# Tuning a minibinder against a CHY-type domain protein

The target is a CHY-type domain-containing protein from Corynebacterium, or possibly one domain of it. Its binding site combines a short stretch of helix with several loops, including the tail of the chain shown here.

Target sequence: MPRIYGDTLDDAGRCTHYHSEKDVIANKCATCNKYWACYECHAAATDHSFGAMDLKTLAVLCGACGHEMTFADYTGNTNSCPRCGQLFNPGCSLHRHIYFLF

The starting minibinder, 92 residues long: LLKNLRFIIEKPDFKEDTALIVALVEGKPFMEIALMVKDGQLYAGGAKSKENSKEVQEVLDVLELNKDKIISVFKERKARNEKEPVLLNLPQ

In silico complex, binder last:
């Protein structure tokens, strides 16, 4: 399972900013090539903007089981991991956290 | 695969340069995608769909093919401060 960076509280990537049972989605930064628990964790730990990933790249991680997904895989799986069934927090898809480039 | 696919841009935030795009299939909401326009590029934030990844990818492919048009429409509406929902005329 890829490492999840940030101010994490557990191995699933729950962090000091977002730590409900469903806050296990990590996104990959195209600049540093690391999975981050959230946008805020990345901003606090780095001196670069979150690098948006191409939509067709595996860049979304389920922290519960380590399943990697594209944006379409994540969006199309009704707020749960298609591999392990872990429920995701719909709030993690808020438009203010821009992770992908067309 | 998807029939009568149409798009509406709505809820723009011209201070943050974002908007919501709603994909309609056969006149019904199918998918919602948060978008941002920055430095001549089109970015995606969160999206909501009840559909499988294949159908979601089809919508994303159409948006990618038409990204310059989407950017152009967004910029024109920003210049005129037009915030009402607008139906996109995207060639497929």
């Amino acid at each position: 399972m890829p490492r999840i960076y940030g101010d994490t509280l557990d191995d699933a990537g729950r962090c000091t900013h977002y730590h409900s049972e469903k806050d296990v989605i990590a996104n990959k930064c195209a600049t540093c090539n690391k999975y981050w628990a959230c946008y805020e964790c990345h901003a606090a730990a780095t001196d670069h903007s979150f690098g948006a990933m191409d939509l067709k790249t595996l860049a979304v991680l389920c922290g519960a089981c380590g399943h990697e997904m594209t944006f379409a895989d994540y969006t199309g799986n009704t707020n749960s991991c298609p591999r392990c069934g872990q429920l995701f927090n719909p709030g993690c898809s808020l438009h203010r956290h821009i992770y992908f480039l067309f | 695969l998807l029939k009568n696919l149409r798009f509406i841009i709505e809820k723009p935030d011209f201070k943050e340069d974002t908007a919501l795009i709603v994909a309609l299939v056969e006149g019904k909401p199918f998918m919602e995608i948060a978008l941002m326009v920055k430095d001549g590029q089109l970015y995606a934030g969160g999206a909501k769909s009840k559909e499988n990844s294949k159908e979601v990818q089809e919508v994303l492919d159409v948006l990618e093919l038409n990204k310059d048009k989407i950017i152009s429409v967004f910029k024109e509406r920003k210049a005129r401060n037009e915030k009402e929902p607008v139906l996109l005329n995207l060639p497929q």

All structures and binding outcomes here come from computation, not measurement. Each candidate makes a few replacements in the best design so far, and they carry forward only if it ranks higher.

## 1. L42E/E64I

Against the starting design, the L42E/E64I candidate loses heavily on predicted affinity. At the start, binder L42 on strand 4 and E64 on helix 1 both rest against target F102. The candidate has no reliable bound structure. A charge beside that aromatic ring is a plausible cost, though the two replacements can't be separated.

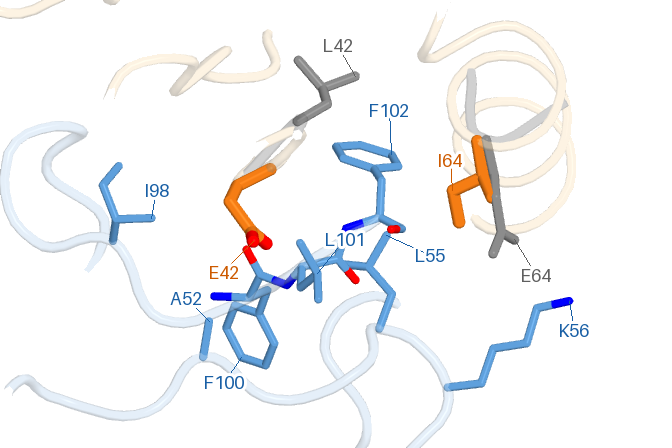
L42E/E64I overlaid on the starting pose near target K56 and F102, with old side chains gray, new ones orange and target residues blue. These views use one predicted model apiece and draw its polar contacts as dashes; the text follows the consensus of the predictions, so the two can differ.

## 2. A44L/D61E/E64W

When A44L/D61E/E64W is introduced, the modelled complex is far weaker. Binder A44, on strand 4, normally tucks against target F71 and F102 while its backbone hydrogen-bonds to F100. The binder's helix residues D61 and E64 form salt bridges with target K56. The new arrangement is uncertain, but leucine and tryptophan may be too bulky here.

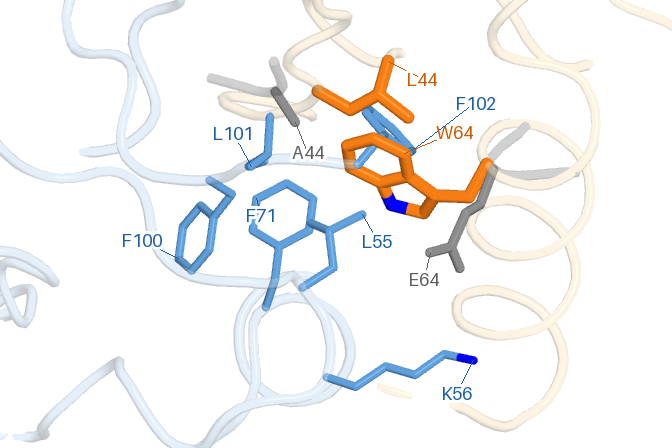
A44L and E64W overlaid on the starting pose, with target K56, F71 and F102.

## 3. Q41P/Y43I

If I had to sum up the prediction for Q41P/Y43I, it'd be "much worse". Both original strand 4 residues lean on target L101, and the tyrosine also reaches target A52 and I98. No dependable placement emerges. Proline may disrupt the strand, and isoleucine may cover less surface than the ring it replaces.

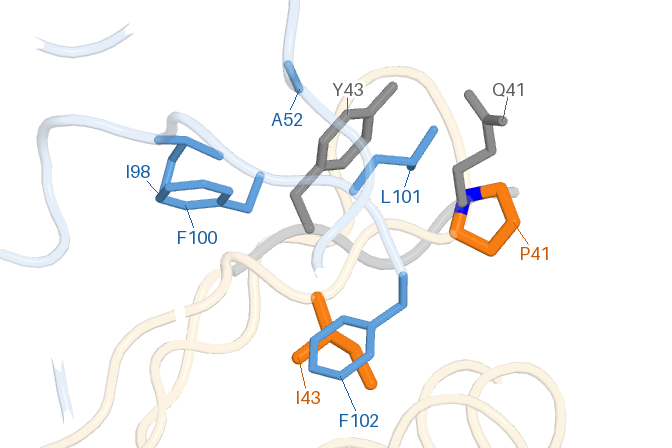
Q41P/Y43I overlaid on the starting pose, with target A52, I98 and L101.

## 4. K50Y/K67Y

On this prediction, K50Y/K67Y would make binding far weaker. Binder K50 sits in a loop without a lasting target contact, whereas K67, on the helix, lies against target F102 and hydrogen-bonds to its backbone. That makes the loss of K67 my first suspect, although there is no trustworthy complex to check.

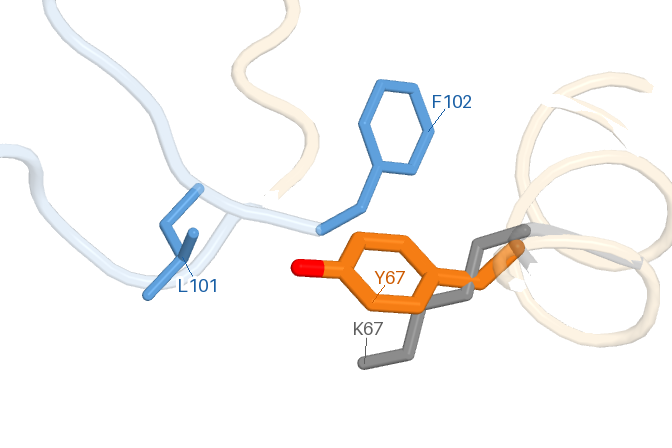
K67Y overlaid on the starting pose, beside target L101 and F102.

## 5. Y43T/A47L/K67A

Against the best design so far, Y43T/A47L/K67A loses by a wide margin on computed affinity. It shortens binder Y43 and K67, which both engage the target's tail, and enlarges strand 4's A47, which sits against target F71 and T75. The new contacts are unresolved, but lost packing and added crowding could both contribute.

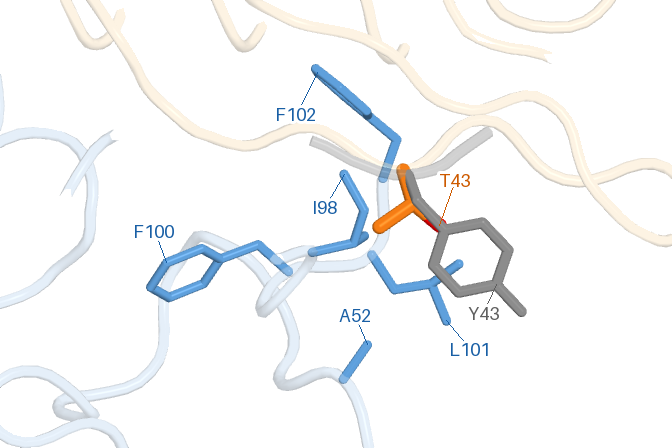
Y43T overlaid on the starting pose, near target A52, I98 and L101.

## 6. T18V/A47S

With T18V/A47S in place, the complex is expected to be much weaker. Binder T18, on strand 2, originally just grazes target H95, while binder A47 offers a methyl group to target F71 and T75. Serine's hydroxyl may suit that spot poorly, but without a reliable structure, the contacts don't explain so large a drop.

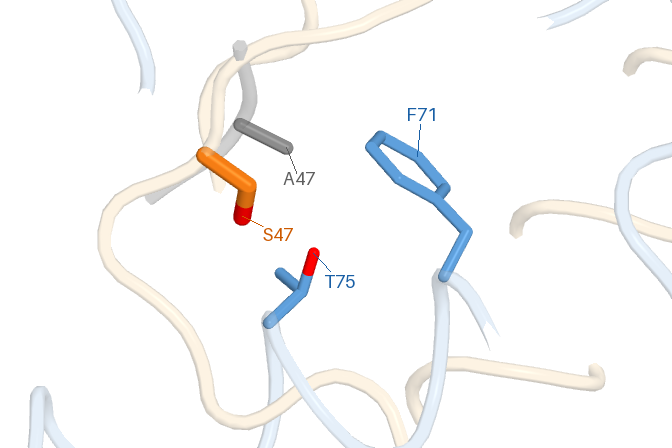
A47S overlaid on the starting pose, with target F71 and T75.

## 7. L42F/L63K

My short verdict on L42F/L63K is "far worse", as modelled. Binder L42 and L63 meet target F102 from strand and helix respectively, giving its ring oily surroundings. The candidate can't be placed with confidence. Phenylalanine may overfill the space, and lysine brings a charge to a hydrophobic contact.

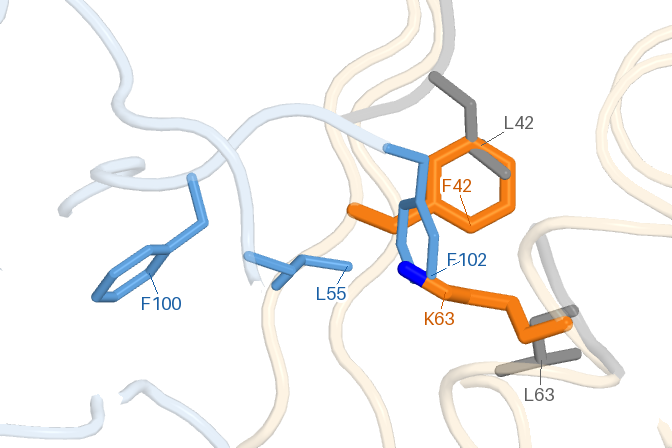
L42F/L63K overlaid on the starting pose, near target L55, F100 and F102.

## 8. Q41R/E64A

On this prediction, Q41R/E64A would make binding far stronger. Binder R41 lies against target L101, as the glutamine does. At binder position 64, alanine gives up the salt bridge with target K56 and only brushes F102, but it also removes a negative charge close to target D54. Farther off, the binder gains backbone hydrogen bonds from A47 to target N79 and from S49 to target T75 and T78.

Relief of charge repulsion may let the binder settle more closely, though the arginine could contribute too. Both replacements carry forward into the new best design so far.

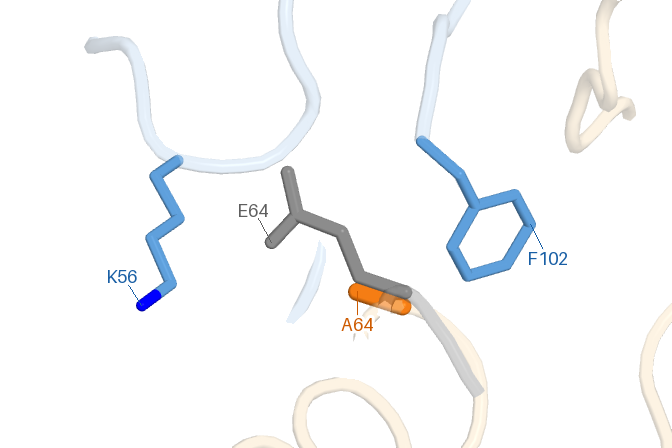
E64A with target K56 and F102.

## 9. A44G/L63V

Against the new best design, A44G/L63V falls far behind on predicted affinity. Binder V63 still meets target F102. G44 makes backbone hydrogen bonds with target Y99 and F100, but loses alanine's packing against F71 and F102. The recently gained bonds from binder A47 and S49 also vanish, and new contacts with target R96 don't compensate. Alanine's lone methyl may help seat the whole strand.

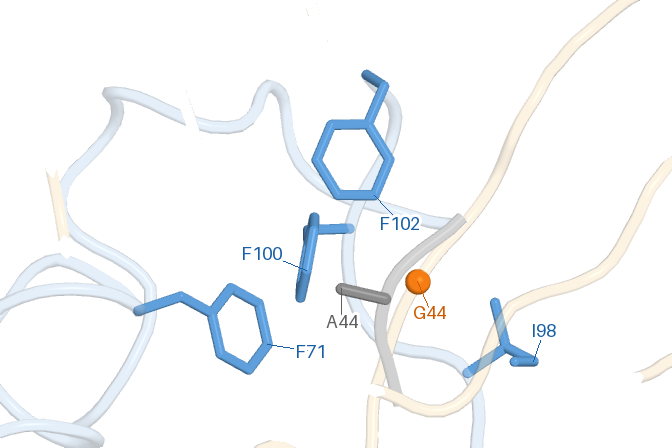
A44G among target F71, I98, F100 and F102.

## 10. G45I/K48D

When G45I/K48D is introduced, the modelled complex is about as tight as before. On strand 4, isoleucine trades glycine's glancing contacts for packing against target L94 and Y99, while binder position 48 stays on the fringe. The hydrogen bond from binder A47 to target N79 is lost, so gain and loss may cancel. Neither replacement is kept.

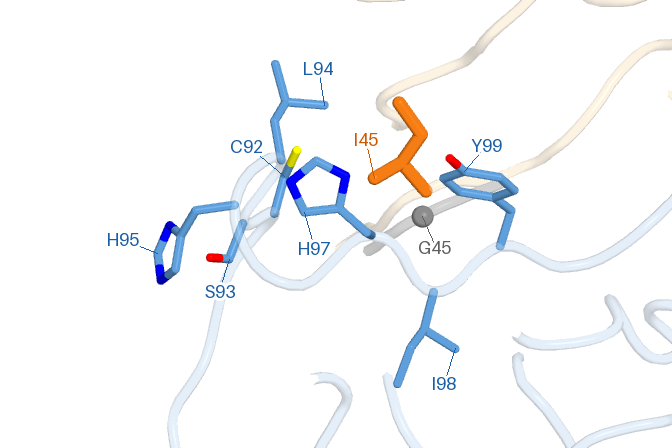
G45I beside target L94, H95, I98 and Y99.

## 11. Y43I/L60Y

Summed up briefly, the forecast for Y43I/L60Y is "much worse". In the best design so far, binder Y43 covers target A52, F100 and L101, and the helix's L60 fits against target F71, A72 and F102. No clear binding mode remains. Every candidate replacing Y43 has fared poorly, though always with other changes, and here a tyrosine at 60 may also be too large.

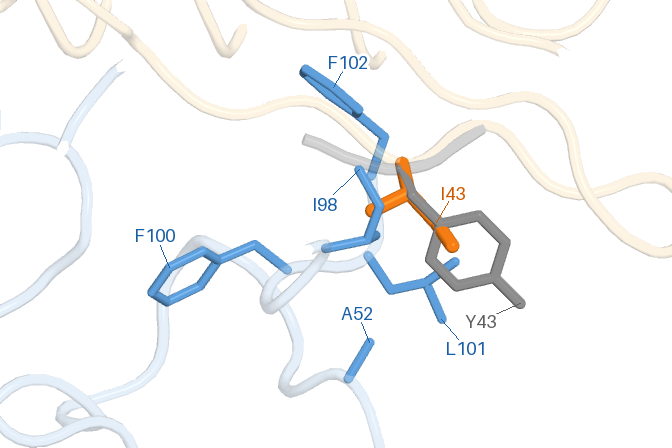
Y43I overlaid on the earlier pose, with target A52, F100 and L101.

## 12. L35P/D61L/A64E

By this calculation, L35P/D61L/A64E would weaken binding greatly. Binder L35, on strand 3, normally touches target F102, and proline could distort that strand. Leucine at 61 cannot keep the salt bridge to target K56, and glutamate at 64 restores the charge that starts out near target D54. All are plausible costs, but the bound geometry is too uncertain to choose among them.

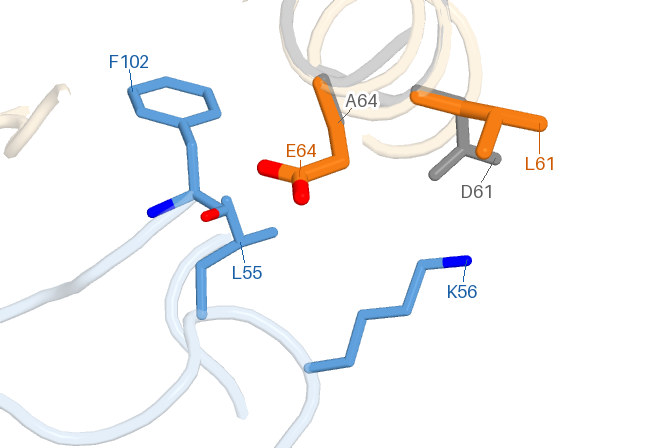
D61L and A64E overlaid on the earlier pose, near target L55, K56 and F102.

## 13. L42F/V56E

Against the best design so far, L42F/V56E loses badly on expected affinity. Binder V56, on the helix, normally rests on target A72 and T75, which offer glutamate no positive partner. Phenylalanine at 42 may crowd target F102, as suspected in candidate 7. Again there is no convincing complex, and neither replacement is tested alone.

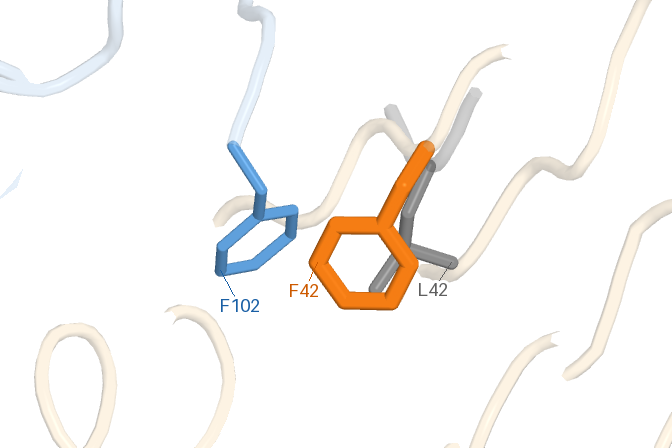
L42F overlaid on the earlier pose, next to target F102.

## 14. K48M/L60G/A64Q

Once K48M/L60G/A64Q goes in, the predicted complex is far weaker. Binder M48 gains packing on target L94, as does Q64 on target F102, but glycine at 60 gives up leucine's hold on target F71 and A72 and only skims F102. Binder A44 also leaves target F71, and hydrogen bonds to target T75 and N79 disappear. The gap left by leucine probably outweighs the additions, even with binder M31 now reaching F71.

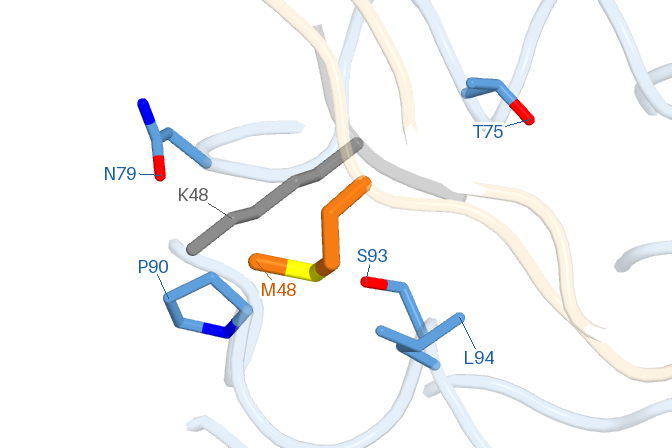
K48M with target T75, N79, P90, S93 and L94.

## 15. A34D/M36A/L42V

If I had to sum up the prediction for A34D/M36A/L42V in a word, it'd be "better". In the best design so far, neither A34 nor M36 on strand 3 holds a consistent target contact. Now D34 sits against target C92 and hydrogen-bonds to the backbone of S93, while binder A36 lightly touches target Y99. Binder V42 keeps both leucine's packing and its backbone bond with target F102.

Aspartate is a good acceptor for exposed backbone NH groups, so the new loop contact is an appealing explanation, though it isn't isolated. All three replacements carry forward.

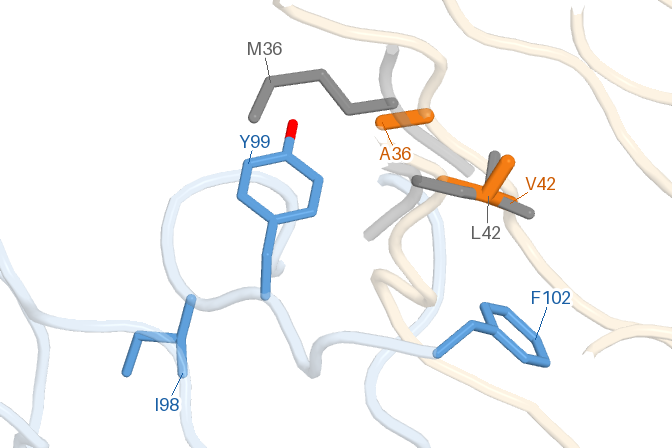
M36A and L42V with target I98, Y99 and F102.

## 16. E51R/D61E

On this prediction, E51R/D61E would make binding much weaker. Binder E51, in a loop, pairs backbone to backbone with target N77, and binder D61 forms the salt bridge with target K56. Either interaction could in principle survive, so the contacts don't explain the loss, and no reliable structure shows what changes. The charge reversal or glutamate's extra length may matter.

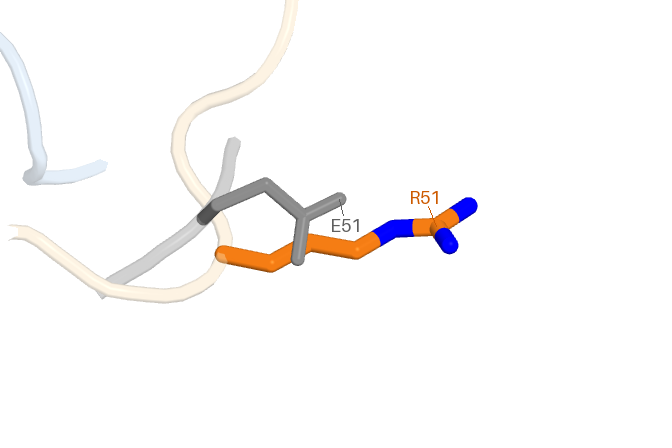
E51R overlaid on the earlier pose, with no target residue close enough to draw.

## What this target wants from a binder

The best design overall is candidate 15, which carries A34D/M36A/Q41R/L42V/E64A and is predicted to bind far better than the start.

Final sequence: LLKNLRFIIEKPDFKEDTALIVALVEGKPFMEIDLAVKDGRVYAGGAKSKENSKEVQEVLDVLALNKDKIISVFKERKARNEKEPVLLNLPQ

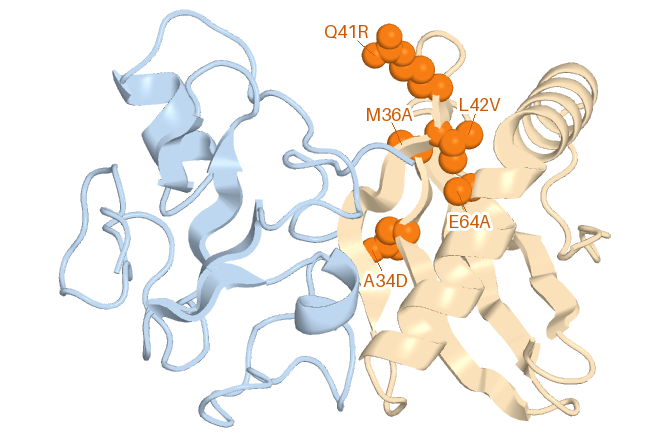
The final complex, with the target pale blue, the binder pale orange and side chains that differ from the start as orange spheres.

The predictions favor a binder strand that pairs with the target's tail, with the backbones of positions 42 and 44 bonded to target F102 and F100. Around target F71 and F102, they favor closely fitted aliphatic side chains: leucine at binder positions 35, 60 and 63, valine or leucine at 42, and alanine at 44 and 47. Binder Y43 adds a broad aromatic contact with the tail, R41 lies along target L101, and binder V56 covers the target's helix.

Polar contacts surround this core. The preferred model pairs binder D61 with target K56, binder K67 and D34 with the backbones of target F102 and S93 respectively, and the backbone of binder S49 and E51 with the target's stretch from T75 to T78. Position 64 does best in designs that make it small and neutral.

Because the replacements come in groups, rules for single positions remain inferences. Still, the predictions argue against charges or extra bulk in the hydrophobic core, proline in the contacting strands, and glycine where a side chain meets target F71. Extra contacts at the rim don't appear to make up for gaps in the middle.